Interviewer: The target is a LexA repressor DNA-binding domain-containing protein from Domibacillus, possibly just one domain of it: MLKQLSARQQKMLLYINEFVRTKNYPPTIREIGEAVELKSASTVKGHLDRLKESGYVTWEDRKPRTLRVTEKFIL

The starting nanobody is: QVQLVESGGGLVQAGGSLRLSCAASGFPVSRAIMYWYRQAPGKEREWVAAIVVRFDFQEYADSVKGRFTISRDNAKNTVYLQMNSLKPEDTAVYYCYVQQRGEYWGQGTQVTVSA

A model of the two together, with the target as the first chain:
């Protein structure tokens, strides 16, 4: 089975996509953690880093509020 | 052109069930993320359910988990929302939504749940 997203990762991506679409800015690490039932900010960040490496999310490291899903997840 | 047409709404007593349909045209639902939203009178539109059709992954708002099921029929280019154990609080206009080089909403279908 080639790279499969876990249920938590899919929920995380769907939440980020919907949040950015409706709010026009990304959710905070805390908001993401609450949405997927992860208490630790470092754990959430670890998931986001892995998702970026896999091409599902993107952001600019020195520019705030640039987190969004990529077309790899949307289509 | 992208078009979404909802149907299946109506009046039902609390505890009852309804199935909503969203017939899509202009794109294949099999390659989309399809959403259901609802808007009660005087309230902001709220997300209800989504299906990432490509991965067969569904997610629901907490208020409907265990009662509502989103599904699809790719051959009919249609998504469904099965609504069970309906409550008066579920009364709203229900909208189908997709993002395809733009945002597209259906016209909405009214669901009214009487006590």
């Amino acid at each position: 089975m080639l790279k499969q997203l876990s249920a938590r990762q899919q929920k995380m991506l769907l939440y980020i996509n919907e949040f950015v679409r409706t709010k026009n800015y990304p959710p905070t690490i805390r908001e993401i953690g609450e949405a997927v039932e992860l208490k630790s900010a470092s754990t959430v960040k670890g998931h986001l880093d892995r998702l970026k490496e896999s091409g599902y999310v993107t952001w600019e490291d020195r520019k705030p509020r640039t987190l969004r899903v990529t077309e790899k997840f949307i289509l | 052109q992208v078009q979404l047409v909802e149907s299946g709404g109506g009046l039902v007593q609390a505890g009852g069930s309804l199935r909503l349909s969203c017939a899509a045209s202009g794109f294949p639902v099999s390659r989309a993320i399809m959403y259901w939203y609802r808007q009660a009178p005087g309230k902001e539109r709220e997300w209800v359910a989504a299906i990432v059709v490509r991965f067969d992954f569904q997610e629901y708002a907490d208020s409907v988990k265990g009662r509502f099921t989103i599904s699809r029929d790719n051959a009919k280019n249609t998504v469904y929302l099965q609504m069970n154990s309906l409550k008066p609080e579920d009364t709203a206009v229900y909208y189908c939504y997709v993002q395809q080089r733009g945002e597209y909403w259906g016209q909405g279908t009214q669901v009214t749940v009487s006590a």

Designer: Every structure here is modelled, so each effect on binding is a prediction rather than a measurement.

Interviewer: Numbering sequentially along each chain, is Y to V at position 97, in the binder's CDR3, a neutral change?

Designer: No, it's predicted to be beneficial. The starting design has no reliable pose, while this variant settles into one, with V97 just grazing the target's R21. So light a contact hardly explains the gain, though removing tyrosine may relieve a poor fit. This becomes the baseline.

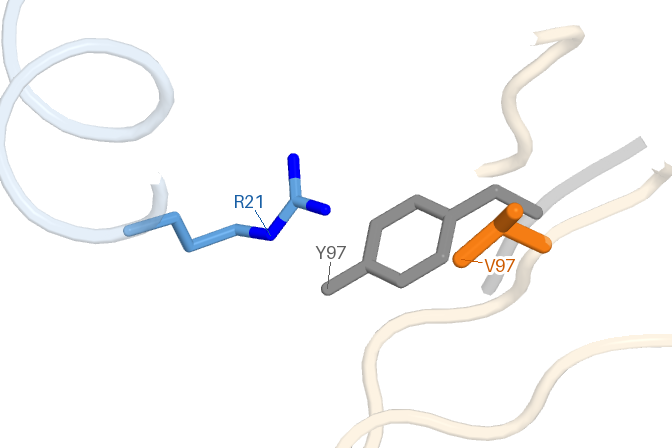
Y to V at position 97 near target R21, with the old side chain gray, the new one orange and target residues blue. Throughout, dashed lines are the polar contacts of just the one model drawn; the description keeps to bonds found in a majority of the models.

Interviewer: Is R to Y at position 101, also in CDR3, an upgrade over the baseline?

Designer: No, it's a predicted downgrade. R101 rests against the target's L75, and with tyrosine the pose becomes uncertain. Arginine's flexibility or its positive charge may matter here, so it stays.

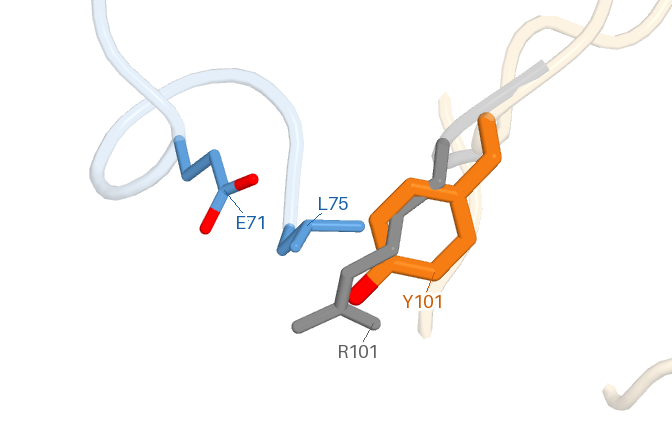
R to Y at position 101, with target E71 and L75.

Interviewer: Does E to P at position 103, in the same loop, make the nanobody bind less or more avidly?

Designer: Far less avidly, by prediction. E103 forms a salt bridge with the target's R21, and the variant has no dependable pose. Proline removes the charge and constrains the backbone, and either could be responsible.

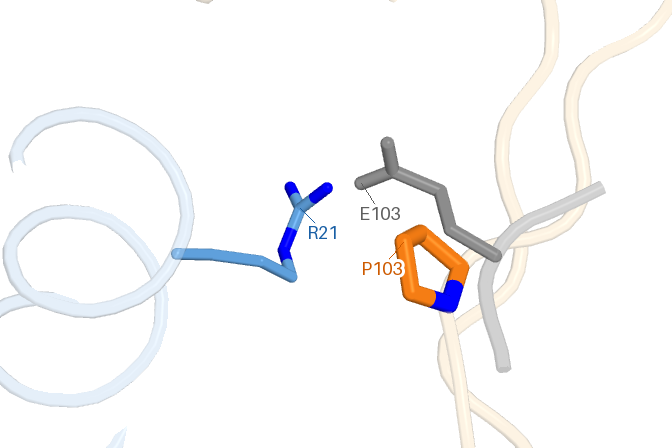
E to P at position 103, with target R21.

Interviewer: Does F to Q at position 57, in CDR2, push affinity up or down?

Designer: Sharply down, in the model. F57 lies against Q10, K11 and L14 on a target helix, whereas glutamine yields no convincing placement. A polar amide is probably a poor cover for leucine and the hydrocarbon stems of its neighbours.

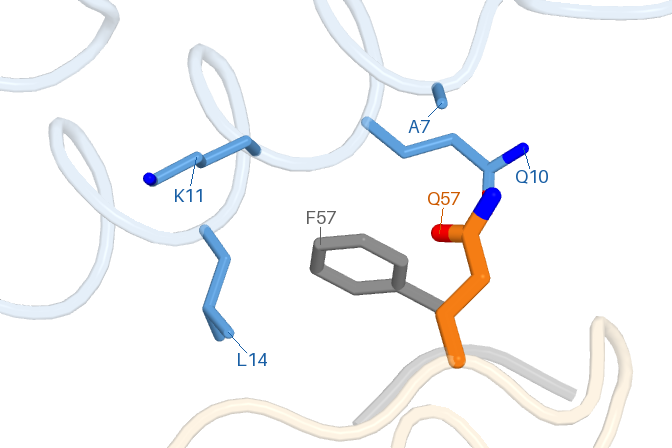
F to Q at position 57, laid onto the baseline pose, with target A7, Q10, K11 and L14.

Interviewer: Is R to Q at position 54, in CDR2, neutral for binding?

Designer: No, it's predicted to be highly detrimental. R54 hydrogen-bonds to the backbone of the target's K72 and L75, at the end of that chain. Glutamine can donate hydrogen bonds too, but it is shorter and uncharged, which may be why no trustworthy pose emerges.

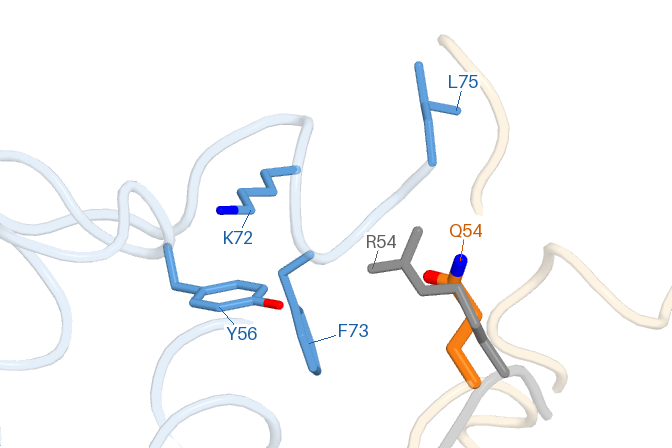
R to Q at position 54, laid onto the baseline pose, with target Y56, K72, F73 and L75.

Interviewer: Would I to E at position 33, in CDR1, be an upgrade?

Designer: No, a large computed downgrade. I33 nestles against the target's F73 and I74, and with glutamate the model can't place the binder reliably. Burying a charge against those greasy residues would likely be costly.

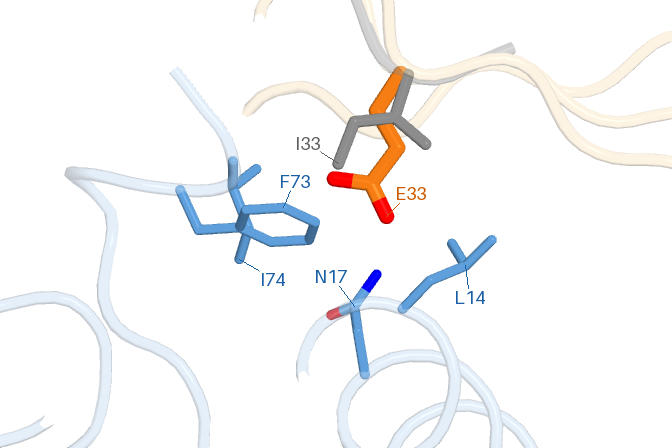
I to E at position 33, laid onto the baseline pose, with target L14, N17, F73 and I74.

Interviewer: With F to N at position 57, is binding less or more avid than the baseline's?

Designer: Less avid, the prediction says. Asparagine keeps contact with the target's Q10 but gives up K11 and L14, consistent with a need for nonpolar coverage. The contacts don't explain why it suffers less than glutamine.

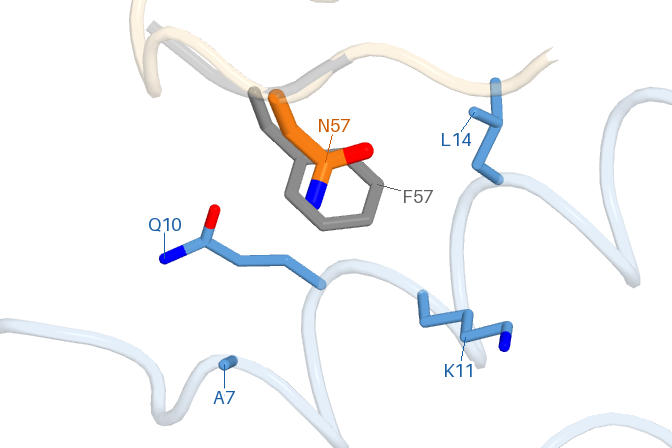
F to N at position 57, with target A7, Q10, K11 and L14.

Interviewer: Which way does Y to D at position 35, in CDR1, move affinity?

Designer: Predicted affinity goes down steeply. Y35 hydrogen-bonds to the target's N17 and E18 and leans on E18 and R21. The aspartate variant has no settled pose. It probably lacks the reach, and its charge may also repel E18.

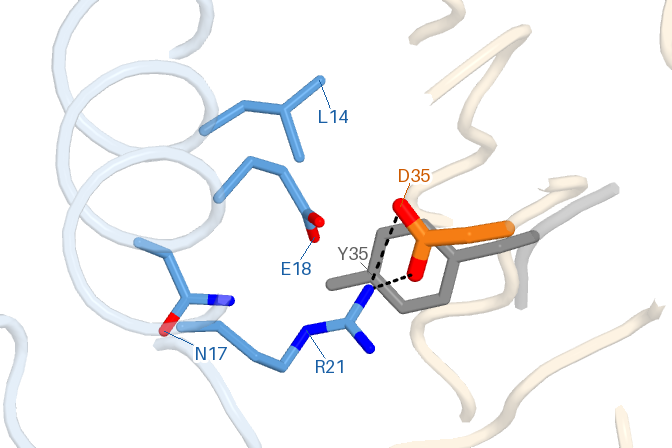
Y to D at position 35, with target L14, N17, E18 and R21.

Interviewer: Is F to M at position 57 a neutral mutation?

Designer: Yes, about neutral in the prediction. Methionine holds on to the target's Q10 and L14, though not K11. Set beside the two amides, this suggests that a sizeable hydrophobic side chain matters more than the ring itself. With no clear gain, F57 stays.

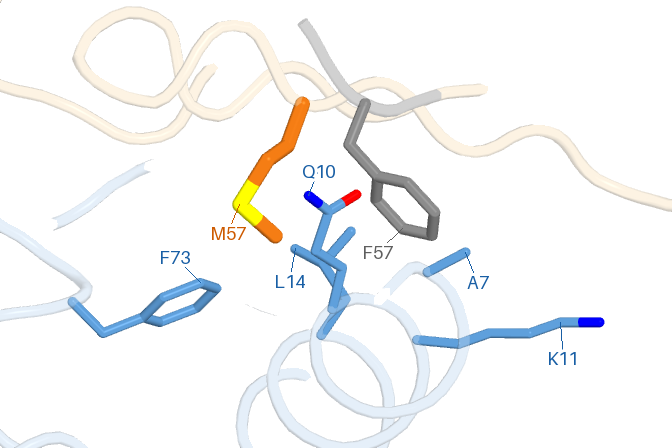
F to M at position 57, with target A7, Q10, K11, L14 and F73.

Interviewer: Does E to D at position 103 improve on the baseline?

Designer: No, it's modelled as a sideways move. The shorter acid keeps the salt bridge with the target's R21, and the binder's Y35 gains a hydrogen bond to that arginine. Either acid seems to serve, and the baseline keeps E103.

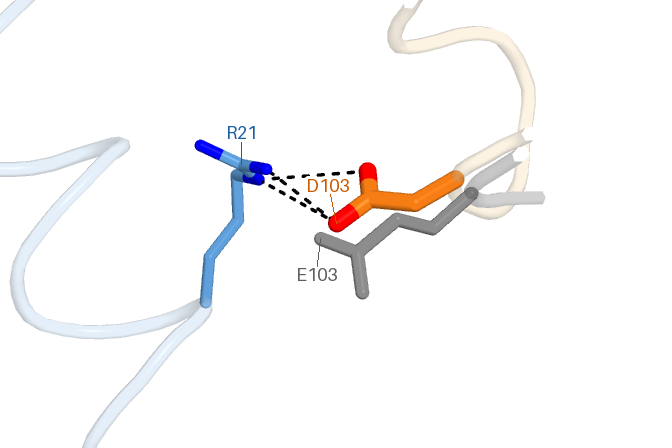
E to D at position 103, with target R21.

Interviewer: Does the variant with A to S at position 50, in CDR2, bind less or more avidly?

Designer: About equally avidly, as computed. A50 sits against the target's L14, while serine only brushes it. That small contact apparently contributes little, and the mutation isn't carried forward.

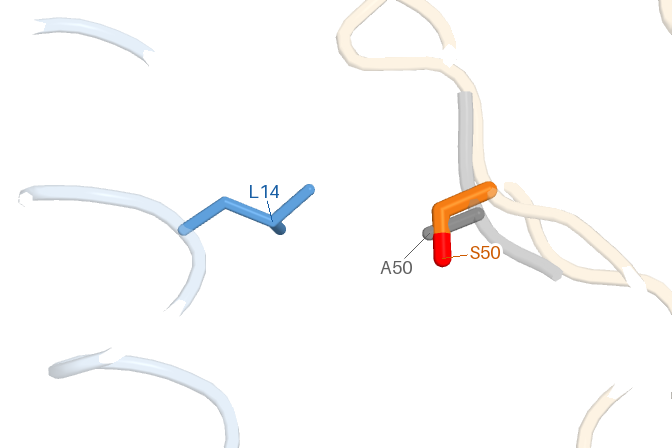
A to S at position 50, with target L14.

Interviewer: Does R to L at position 54 raise or lower affinity?

Designer: It lowers predicted affinity greatly, leaving no credible pose. Leucine's side chain cannot replace arginine's hydrogen bonds to the target backbone at K72 and L75, and greasy bulk appears to be no compensation.

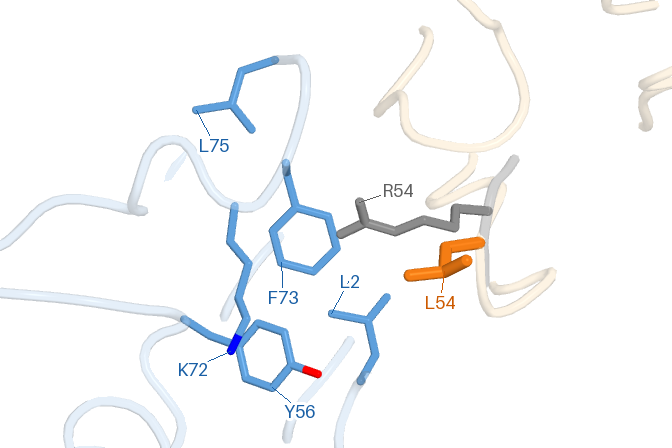
R to L at position 54, with target L2, Y56, K72, F73 and L75.

Interviewer: Is V to N at position 52, in CDR2, neutral?

Designer: No, it's expected to be very detrimental. V52 presses on the target's F73, and asparagine leaves the complex without a reliable arrangement. As at position 33, a polar group seems ill suited to facing that ring.

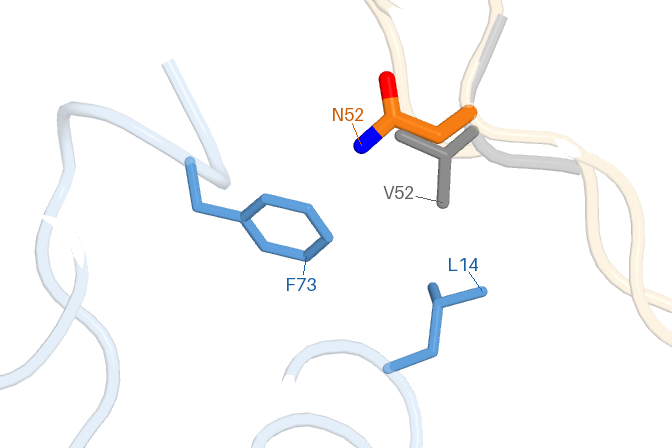
V to N at position 52, with target L14 and F73.

Interviewer: Is Y to N at position 35 an upgrade?

Designer: No, it's a major downgrade in the model. Tyrosine's contacts with the target's N17, E18 and R21 again give way to an uncertain pose. Asparagine is uncharged, so repulsion can't explain both results here. Losing the ring's bulk and reach is the likelier common cause.

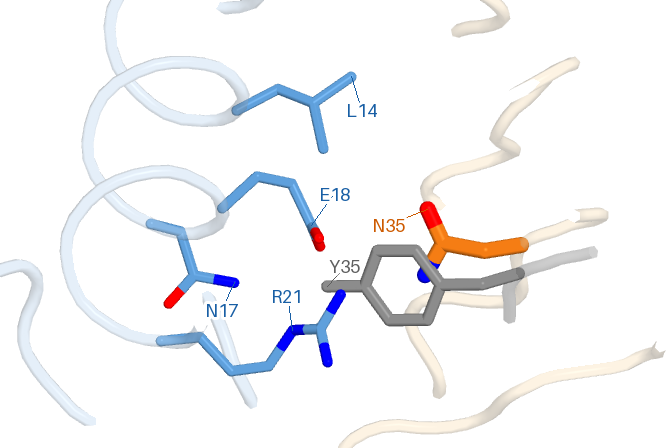
Y to N at position 35, with target L14, N17, E18 and R21.

Interviewer: Would R to Y at position 54 give less or more avid binding?

Designer: Much less avid, by prediction, with no dependable placement. Tyrosine is long, but its single hydroxyl on a rigid ring probably can't reproduce arginine's bonds to the backbone of both K72 and L75 on the target.

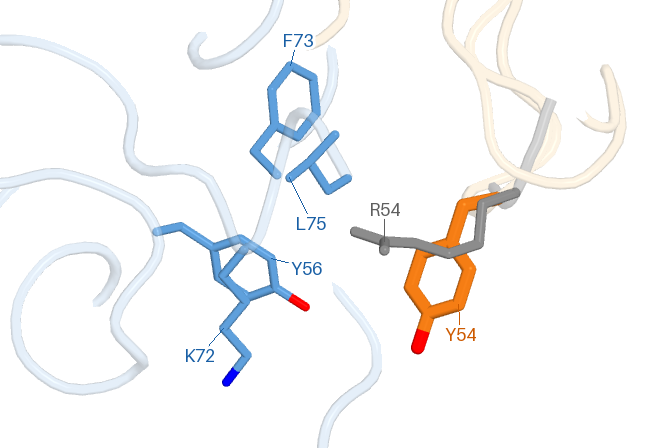
R to Y at position 54, laid onto the baseline pose, with target Y56, K72, F73 and L75.

Interviewer: Does V in place of R at position 54 send affinity up or down?

Designer: Far down, as modelled. Valine offers the target's backbone no side-chain hydrogen bonds, and the pose is again unresolved. Polar, aromatic and aliphatic replacements all fare badly, which points to arginine's combination of length, charge and multiple donors.

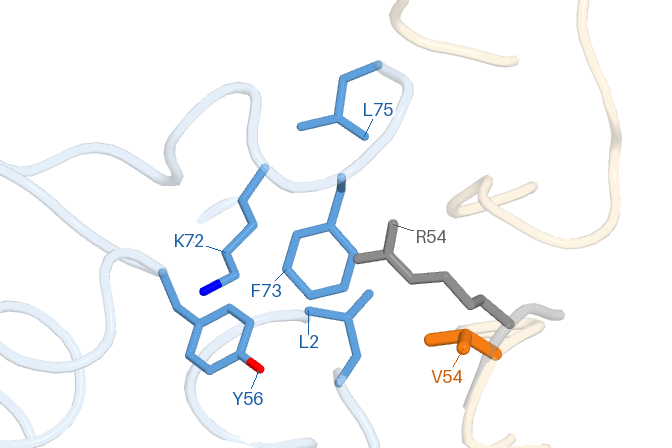
R to V at position 54, with target L2, Y56, K72, F73 and L75.

Interviewer: Is F to T at position 55, in CDR2, a neutral change?

Designer: No, it's predicted to be beneficial. F55 contacts the target's L5, Q10, Y56 and F73, whereas threonine touches L2 and Q10 and hydrogen-bonds to Q10. Elsewhere, the binder's V52 gains contact with L14 and its F57 with A7, while its R54 loses the bond to K72 and its E59 leaves L14. The smaller, polar residue may let the loop seat better. This is the new baseline.

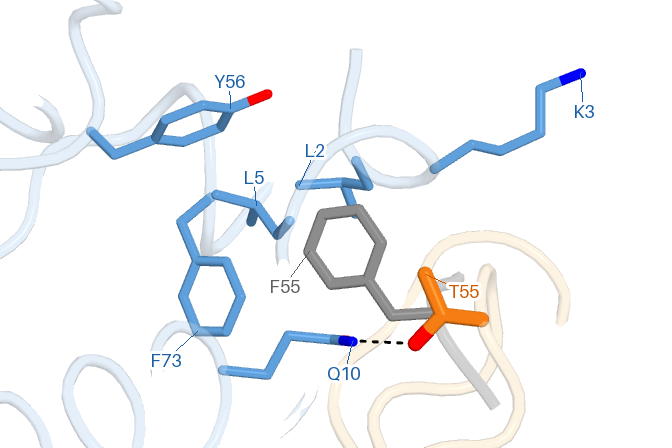
F to T at position 55, with target L2, K3, L5, Q10, Y56 and F73.

Interviewer: Is V to F at position 97 an upgrade over that baseline?

Designer: Yes, a large predicted upgrade, and it is kept. Valine only skims the target's R21, while phenylalanine lies against it, although the binder's Y35 loses its hydrogen bond to N17. An aromatic face can pair well with arginine, yet the original tyrosine has one too. Its hydroxyl may be unwelcome, but that design also has F55, so the comparison isn't clean.

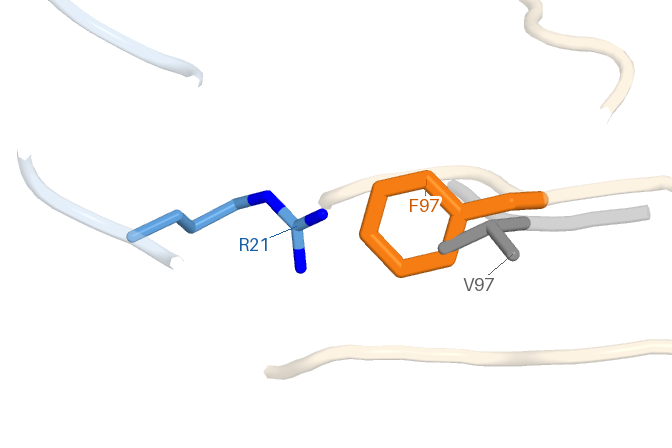
V to F at position 97, with target R21.

Interviewer: Which design comes out best overall?

Designer: The one with T55 and F97, which has a confidently modelled interface and is predicted to bind far better than the start: QVQLVESGGGLVQAGGSLRLSCAASGFPVSRAIMYWYRQAPGKEREWVAAIVVRTDFQEYADSVKGRFTISRDNAKNTVYLQMNSLKPEDTAVYYCFVQQRGEYWGQGTQVTVSA

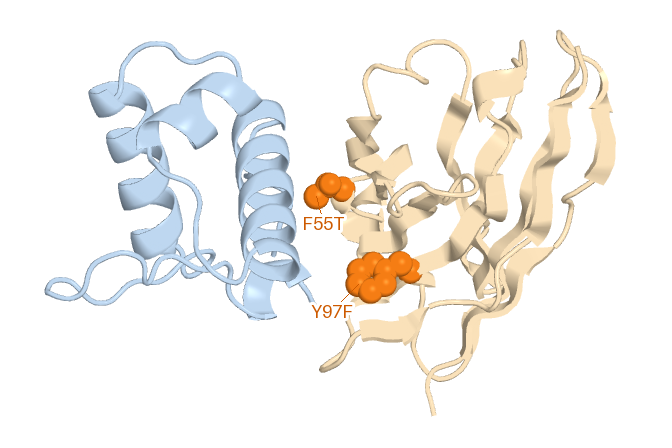
The final complex, with the target pale blue, the binder pale orange and side chains that differ from the start as orange spheres.

Interviewer: What does this target want from a binder?

Designer: The predictions favor hydrophobic cover for its L14 and F73, supplied by the binder's I33, V52 and F57, with methionine tolerated at 57. Y35 also rests on L14 in the final model, so its bulk may matter more than its earlier hydrogen bonds.

Around that patch, they favor arginine at 54 to bond with the backbone of the target's K72, F73 and L75, and threonine at 55 to bond with Q10. The target's R21 is best served by phenylalanine at 97 and an acid at 103. The binder's R101 ends up in a salt bridge with the target's E71. Its E59 pairs with K11, its Y37 bonds to E18 and R21, and its Q99 to N17, though no variant tests those three.

The predictions argue against polar or charged replacements at 33, 52 and 57, short polar residues at 35, proline at 103, and giving up the arginine at 54 or 101.